User: The target is a YHS domain-containing protein from Pseudomonadota: MTGHFSLMTIILLFTSSALATEPLVYTGLRSNTALGGYDSVSYFESGQPAKGSAGHATEYNGATWRFANPENLARFKNDPQRYAPSYGGYCAWAVSQGYLAKGDPQHWAIRNERLYLNVNKSVHDQWLADPEGFILKANANWPRVLE

The starting antibody Fv is: VH: EVQLVQSGAEVKKPGASVKVSCKASGYTFTSDNIYWVRQAPGQGLEWIGEIIPLFDKPNFNEKFKSRATLTVDTSTSTAYLELSSLRSEDTAVYYCARNALLRYWGQGTLVTVSS VL: DIQMTQSPSSLSASVGDRVTITCKASQNIKKLLAWFQQKPGKAPKGLIYSASKLHSGVPSRFSGSGSGTDFTLTISSLQPEDFATYYCQQYLPPPYTFGQGTKVEIK

Where do they meet?

Reply: The largely helical site spans target Trp93 to Ala101 and Val119 to Ala140. The heavy chain mainly covers the first stretch plus Ser122 and Gln126, while the light chain faces Asp130 to Lys137. Below, antibody residues are marked heavy or light, all others are the target's, and numbering is sequential along each chain. All structures and effects on binding are computed from a model's view of the interface, not measured.

User: What happens with heavy Asp32Gly, heavy Leu101Phe and light Tyr96Arg?

Reply: Predicted binding is much weaker. Originally, heavy Asp32 rests against Gln126, heavy Leu101 grazes Asp130, and light Tyr96 hydrogen-bonds to Lys137. The variant cannot be placed reliably, so the cause is unclear.

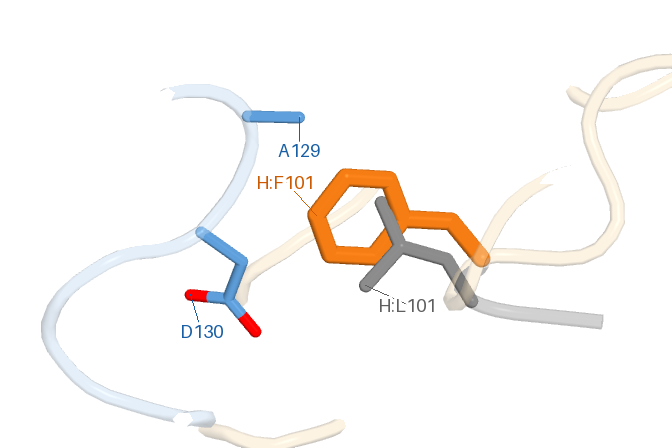
Heavy Leu101Phe near target Ala129 and Asp130, with the old side chain gray, the new one orange and target residues blue. These views use one predicted model apiece and draw its polar contacts as dashes; the text goes by what most predictions agree on, which may be fewer bonds.

User: And heavy Phe55Tyr, heavy Leu101Tyr and light Tyr96Phe?

Reply: The predicted effect is strongly negative. Heavy Phe55 starts against Ala94 and Ala101, and the light replacement removes the hydroxyl available to Lys137. Without a dependable new structure, no single replacement takes the blame.

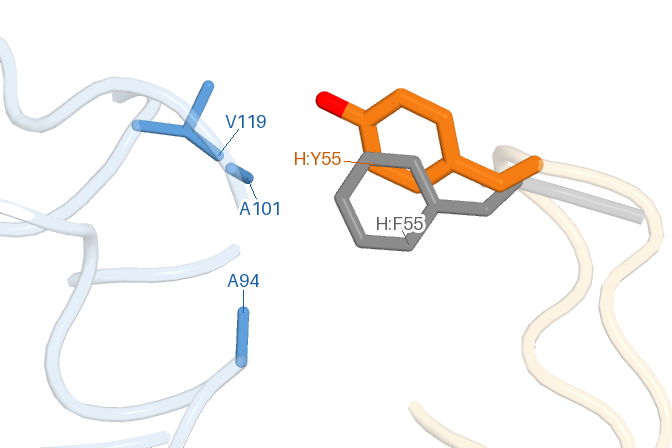
Heavy Phe55Tyr, laid onto the earlier pose, near target Ala94, Ala101 and Val119.

User: What about heavy Ser31Met, heavy Phe55Met and light Lys53His?

Reply: This round gives far weaker predicted binding and no trustworthy pose. Light Lys53 forms salt bridges with Asp130 and Glu132, which a mostly neutral histidine would probably sustain poorly, but the heavy replacements may matter too.

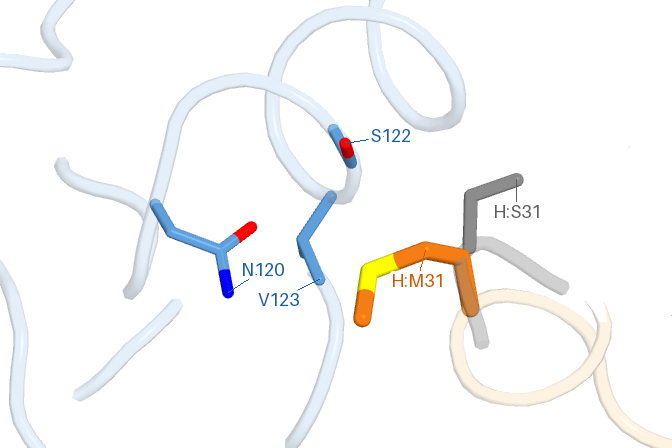
Heavy Ser31Met near target Asn120, Ser122 and Val123.

User: How does heavy Asn33Leu fare?

Reply: Predicted binding is stronger, making this the working design. A hydrogen bond to Gln97 gives way to faint contact with Trp93 and Gln97, so a nonpolar side chain may suit the tryptophan's surroundings. Elsewhere, light Lys31 takes over the Glu132 salt bridge from light Lys53, light Leu92 gains a backbone hydrogen bond to Lys137, and heavy Pro58 loses one to Tyr99.

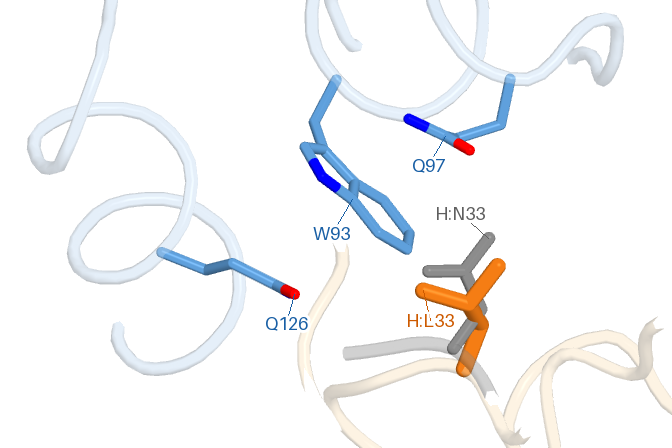
Heavy Asn33Leu near target Trp93, Gln97 and Gln126.

User: And heavy Leu101Ser with light Leu92Phe?

Reply: The pair has a negative predicted effect. Heavy Leu101 brushes Asp130 and Phe134, whereas serine makes no lasting contact. Light Phe92 still meets Ala140 but lacks the backbone bond to Lys137. Either loss could contribute.

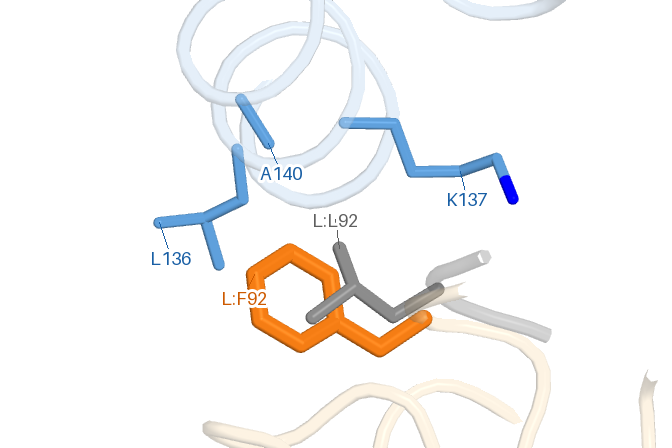
Light Leu92Phe near target Leu136, Lys137 and Ala140.

User: What does heavy Ala100Asp do?

Reply: It weakens predicted binding. Alanine skims Gln97, Gln126 and Phe134; aspartate hydrogen-bonds to Gln126, while heavy Phe55 loses contact with Ala94. The new bond may not repay the cost of partly burying a charge.

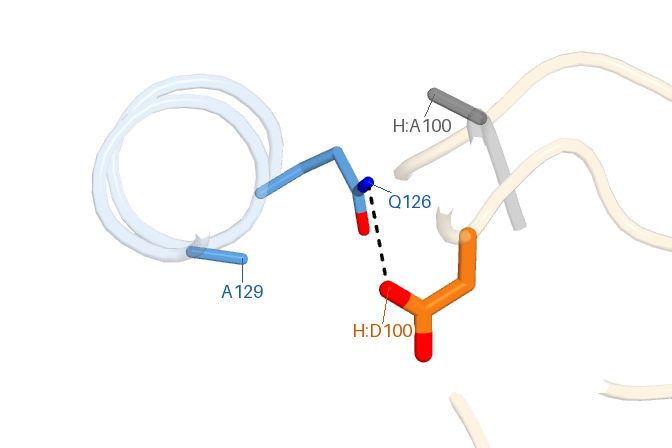
Heavy Ala100Asp near target Gln126 and Ala129, with the old binder laid onto the new pose.

User: And heavy Leu54Arg?

Reply: Predicted binding is far weaker. Leucine lightly touches Val119, Asn120 and Val123. A long, charged side chain may fit poorly beside those valines, though there is no reliable pose to confirm it.

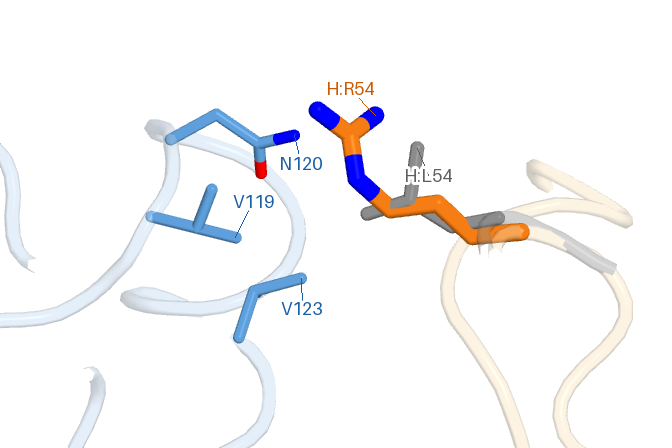
Heavy Leu54Arg near target Val119, Asn120 and Val123.

User: What comes of heavy Asn99Gly with light Lys31Ile?

Reply: The predicted effect is positive, and both enter the working design. Heavy Gly99 gives up a marginal contact with Gln126. Light Ile31 lies against Glu132 and Leu136 as lysine did, and the Glu132 salt bridge returns to light Lys53. Isoleucine may suit Leu136, but neither replacement is tested alone.

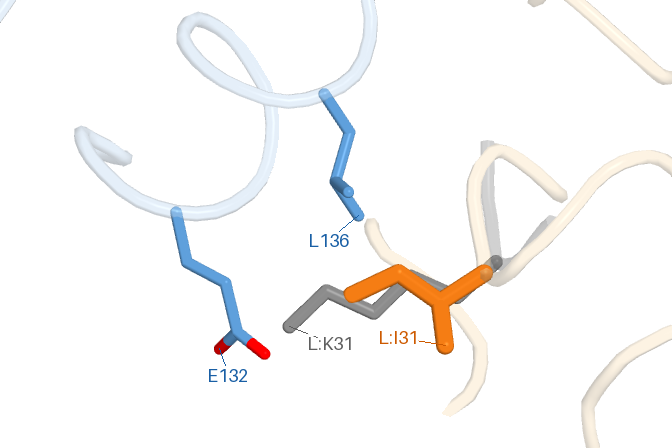
Light Lys31Ile near target Glu132 and Leu136.

User: How about heavy Ser31Asp with heavy Ala100Asp?

Reply: Together they weaken predicted binding. Heavy Asp31 touches Ser122 and Val123 and gains a backbone hydrogen bond to Gln126, but loses serine's bond to Ser122. Heavy Asp100 gives up alanine's contact with Phe134, and light Leu92 loses its bond to Lys137.

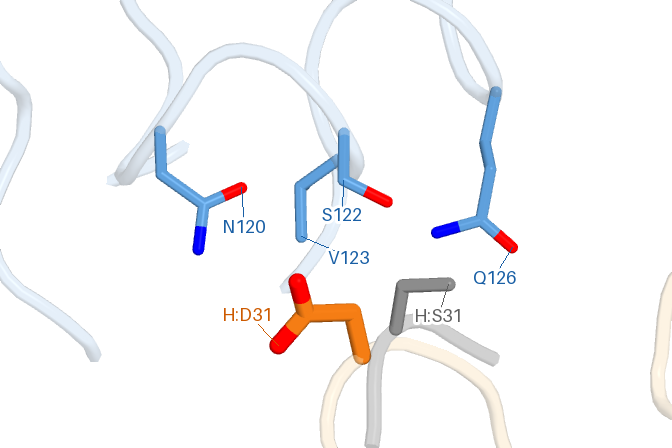
Heavy Ser31Asp near target Ser122, Val123 and Gln126.

User: And heavy Thr28Ile with heavy Leu101Gln?

Reply: The predicted effect is negative. Heavy Ile28 meets Ser122 more fully than threonine, but heavy Gln101 grazes Gln126 and Asp130 instead of Ala129, Asp130 and Phe134. Heavy Ala100 also loses its packing against Phe134, heavy Phe55 against Tyr99, and light Leu32 against Leu136, which may explain the decline.

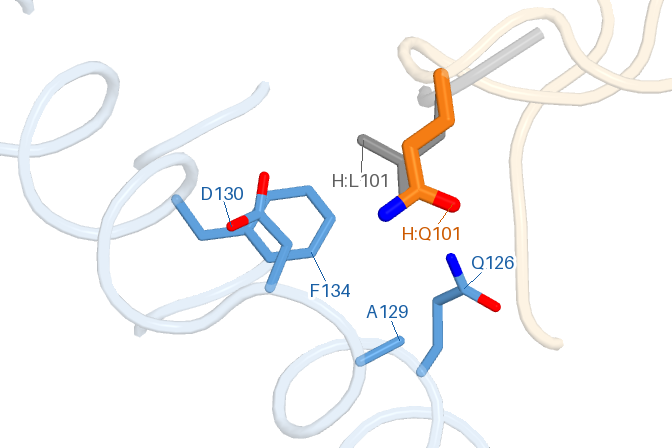
Heavy Leu101Gln near target Gln126, Asp130 and Phe134.

User: What happens with heavy Leu54Trp?

Reply: Predicted binding is weaker. Tryptophan presses against Val119, where leucine only brushes Val119 and Val123. The added contact does not explain the result; the ring may simply be too bulky.

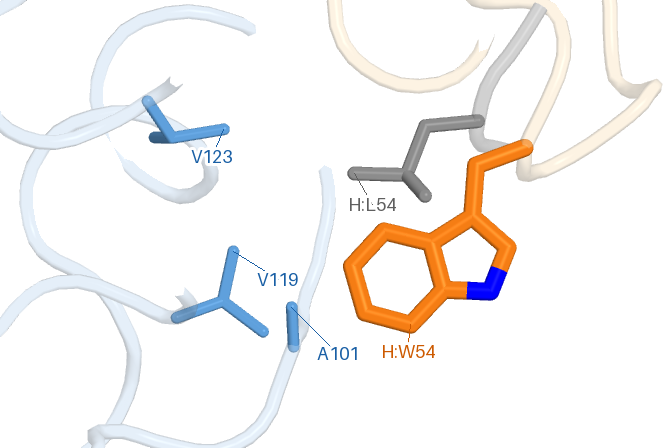
Heavy Leu54Trp near target Ala101, Val119 and Val123.

User: And heavy Lys57Arg, heavy Ala100Asp and light Pro94Arg?

Reply: Predicted binding is about the same, so the working design stands. Heavy Arg57 adds packing against Tyr99, and light Arg94 reaches the Gln97 backbone, which proline did not. Heavy Asp100 trades Phe134 contact for a hydrogen bond to Gln97 and a salt bridge with Lys137. These extra polar contacts bring no net gain.

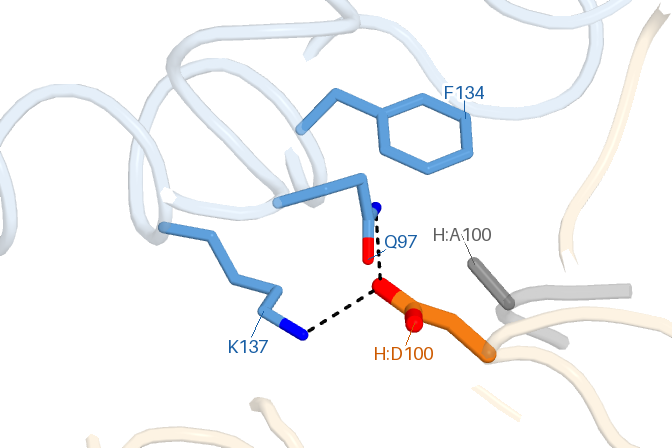
Heavy Ala100Asp near target Gln97, Phe134 and Lys137.

User: What about heavy Ser31Asp alone?

Reply: The predicted effect is roughly neutral, and it is not adopted. Aspartate keeps the Ser122 hydrogen bond and adds a backbone bond to Gln126, while light Leu92 loses its bond to Lys137. This points to heavy Ala100Asp as the liability in their earlier pairing.

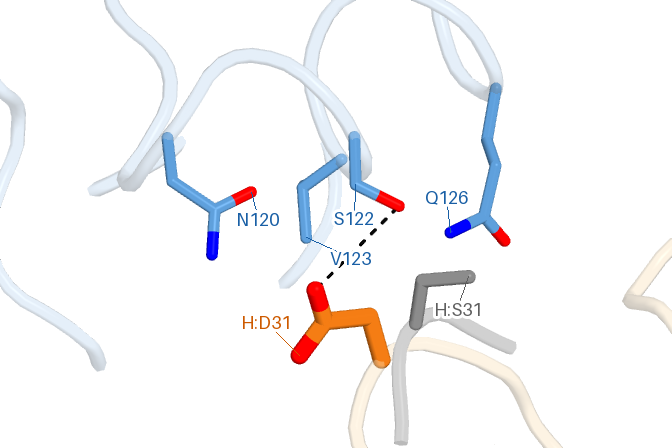
Heavy Ser31Asp near target Asn120, Ser122 and Gln126.

User: And heavy Ser31Asp, heavy Asp32Tyr and heavy Lys57Arg together?

Reply: Predicted binding is stronger, and all three join the working design. Heavy Asp31 hydrogen-bonds to Asn120 as well as Ser122, and through its backbone to Gln126. Heavy Tyr32 rests on Gln126, as aspartate did. Heavy Arg57 keeps its backbone bond to Tyr99, leans on that residue and bonds to the Gly98 backbone. Heavy Leu33 and heavy Phe55 also settle against Trp93. The gain cannot be assigned to one replacement.

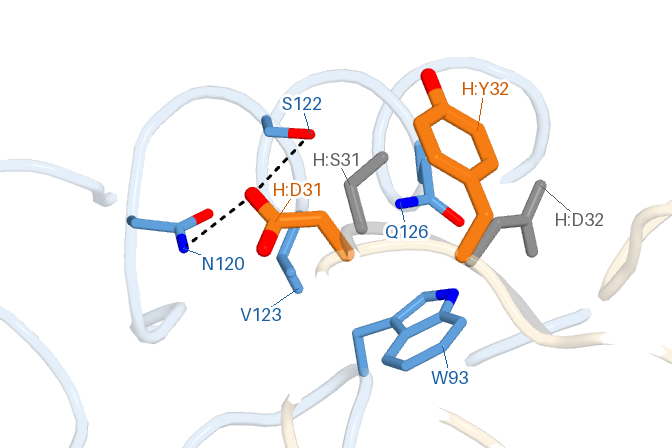
Heavy Ser31Asp and heavy Asp32Tyr near target Trp93, Asn120, Ser122 and Gln126.

User: How do heavy Ala100Asp, heavy Leu102Met and light Tyr91Ser fare?

Reply: Their predicted effect is strongly negative. Heavy Asp100 only grazes Gln126, heavy positions 100 and 101 stop packing against Phe134, and heavy Arg57 loses its Gly98 bond. Light Ser91 retains the backbone bond to Lys137, and heavy position 102 has no stable target contact either way. Uncovering Phe134 may be part of the cost.

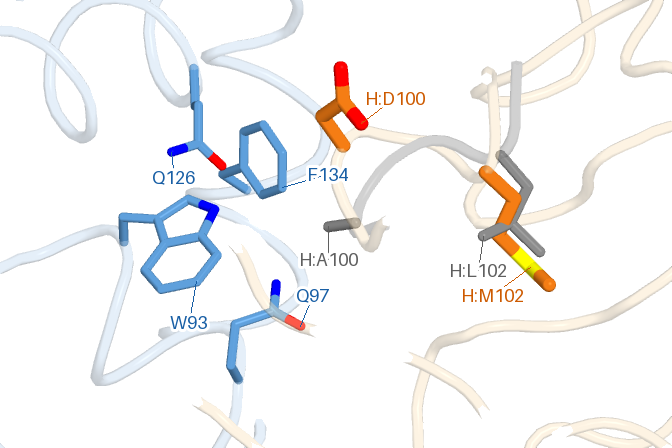
Heavy Ala100Asp and heavy Leu102Met with target Trp93, Gln97, Gln126 and Phe134.

User: And heavy Leu54Ile, heavy Arg57Tyr and light Leu92Pro?

Reply: Predicted binding becomes much weaker. The arginine that engages Gly98 and Tyr99 is gone, along with two leucines that only skim the target. No credible pose emerges to tell their effects apart.

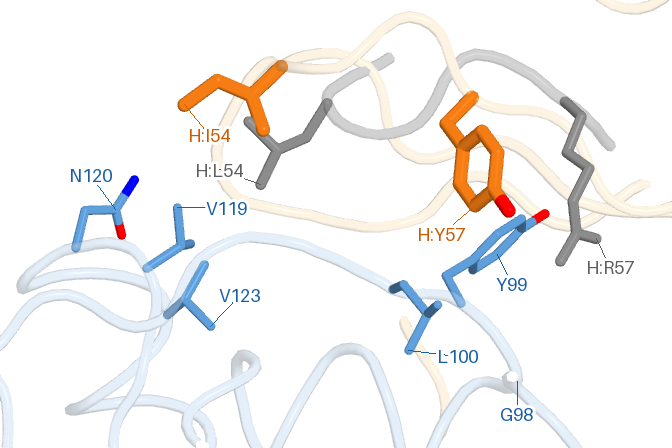
Heavy Arg57Tyr and heavy Leu54Ile near target Gly98, Tyr99, Val119 and Val123.

User: What does heavy Leu101Pro do?

Reply: It has a negative predicted effect. Leucine lies against Phe134, whereas proline makes no lasting contact. Heavy Phe55 also loses Trp93 and heavy Arg57 its Gly98 bond, suggesting a disturbance beyond this loop.

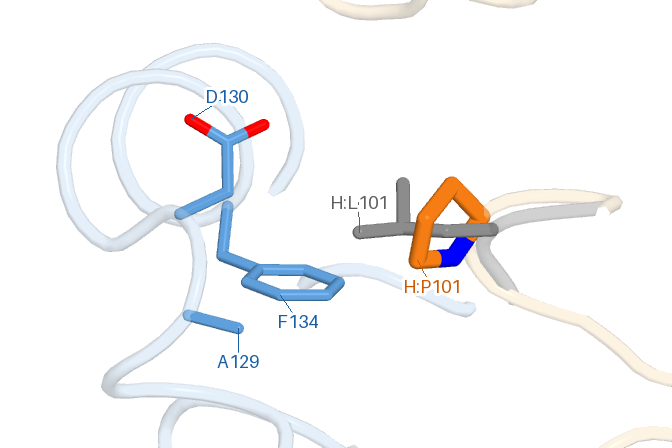
Heavy Leu101Pro near target Ala129, Asp130 and Phe134.

User: Which design is best overall?

Reply: It carries heavy Ser31Asp, Asp32Tyr, Asn33Leu, Lys57Arg and Asn99Gly, plus light Lys31Ile. Its interface is confidently modelled, and its predicted binding is far stronger than at the start.

Its sequence is: VH: EVQLVQSGAEVKKPGASVKVSCKASGYTFTDYLIYWVRQAPGQGLEWIGEIIPLFDRPNFNEKFKSRATLTVDTSTSTAYLELSSLRSEDTAVYYCARGALLRYWGQGTLVTVSS VL: DIQMTQSPSSLSASVGDRVTITCKASQNIKILLAWFQQKPGKAPKGLIYSASKLHSGVPSRFSGSGSGTDFTLTISSLQPEDFATYYCQQYLPPPYTFGQGTKVEIK

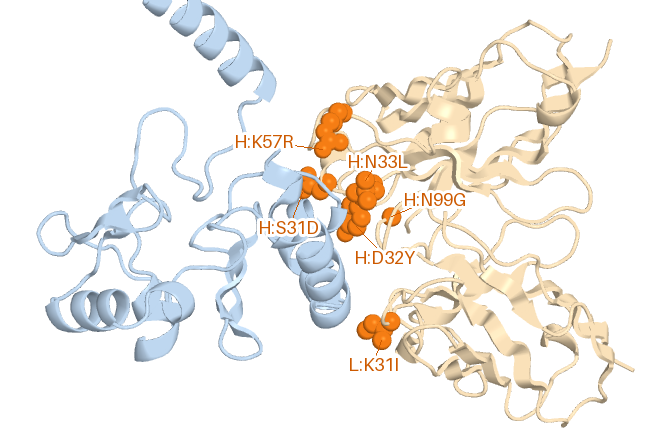
The final complex, with the target pale blue, the binder pale orange and side chains that differ from the start as orange spheres.

User: What does this target want from a binder?

Reply: The predictions favor nonpolar cover around Trp93 and Tyr99 from heavy Leu33, Ile52 and Phe55, on Phe134 from heavy Ala100 and Leu101, and on Leu136 from light Ile31 and Leu32. Polar partners surround these patches: heavy Asp31 for Asn120 and Ser122, heavy Arg57 for the Gly98 backbone, light Ser50 and Lys53 for Asp130, and light Tyr96 and the light Tyr91 backbone for Lys137. Heavy Tyr32 covers Gln126. Among the retained replacements, only heavy Asn33Leu shows a predicted benefit by itself.

The predictions also favor keeping leucine at heavy 54 over arginine or tryptophan, and avoiding proline at heavy 101 and aspartate at heavy 100. Every round that alters heavy Leu101 weakens predicted binding, although most include other replacements.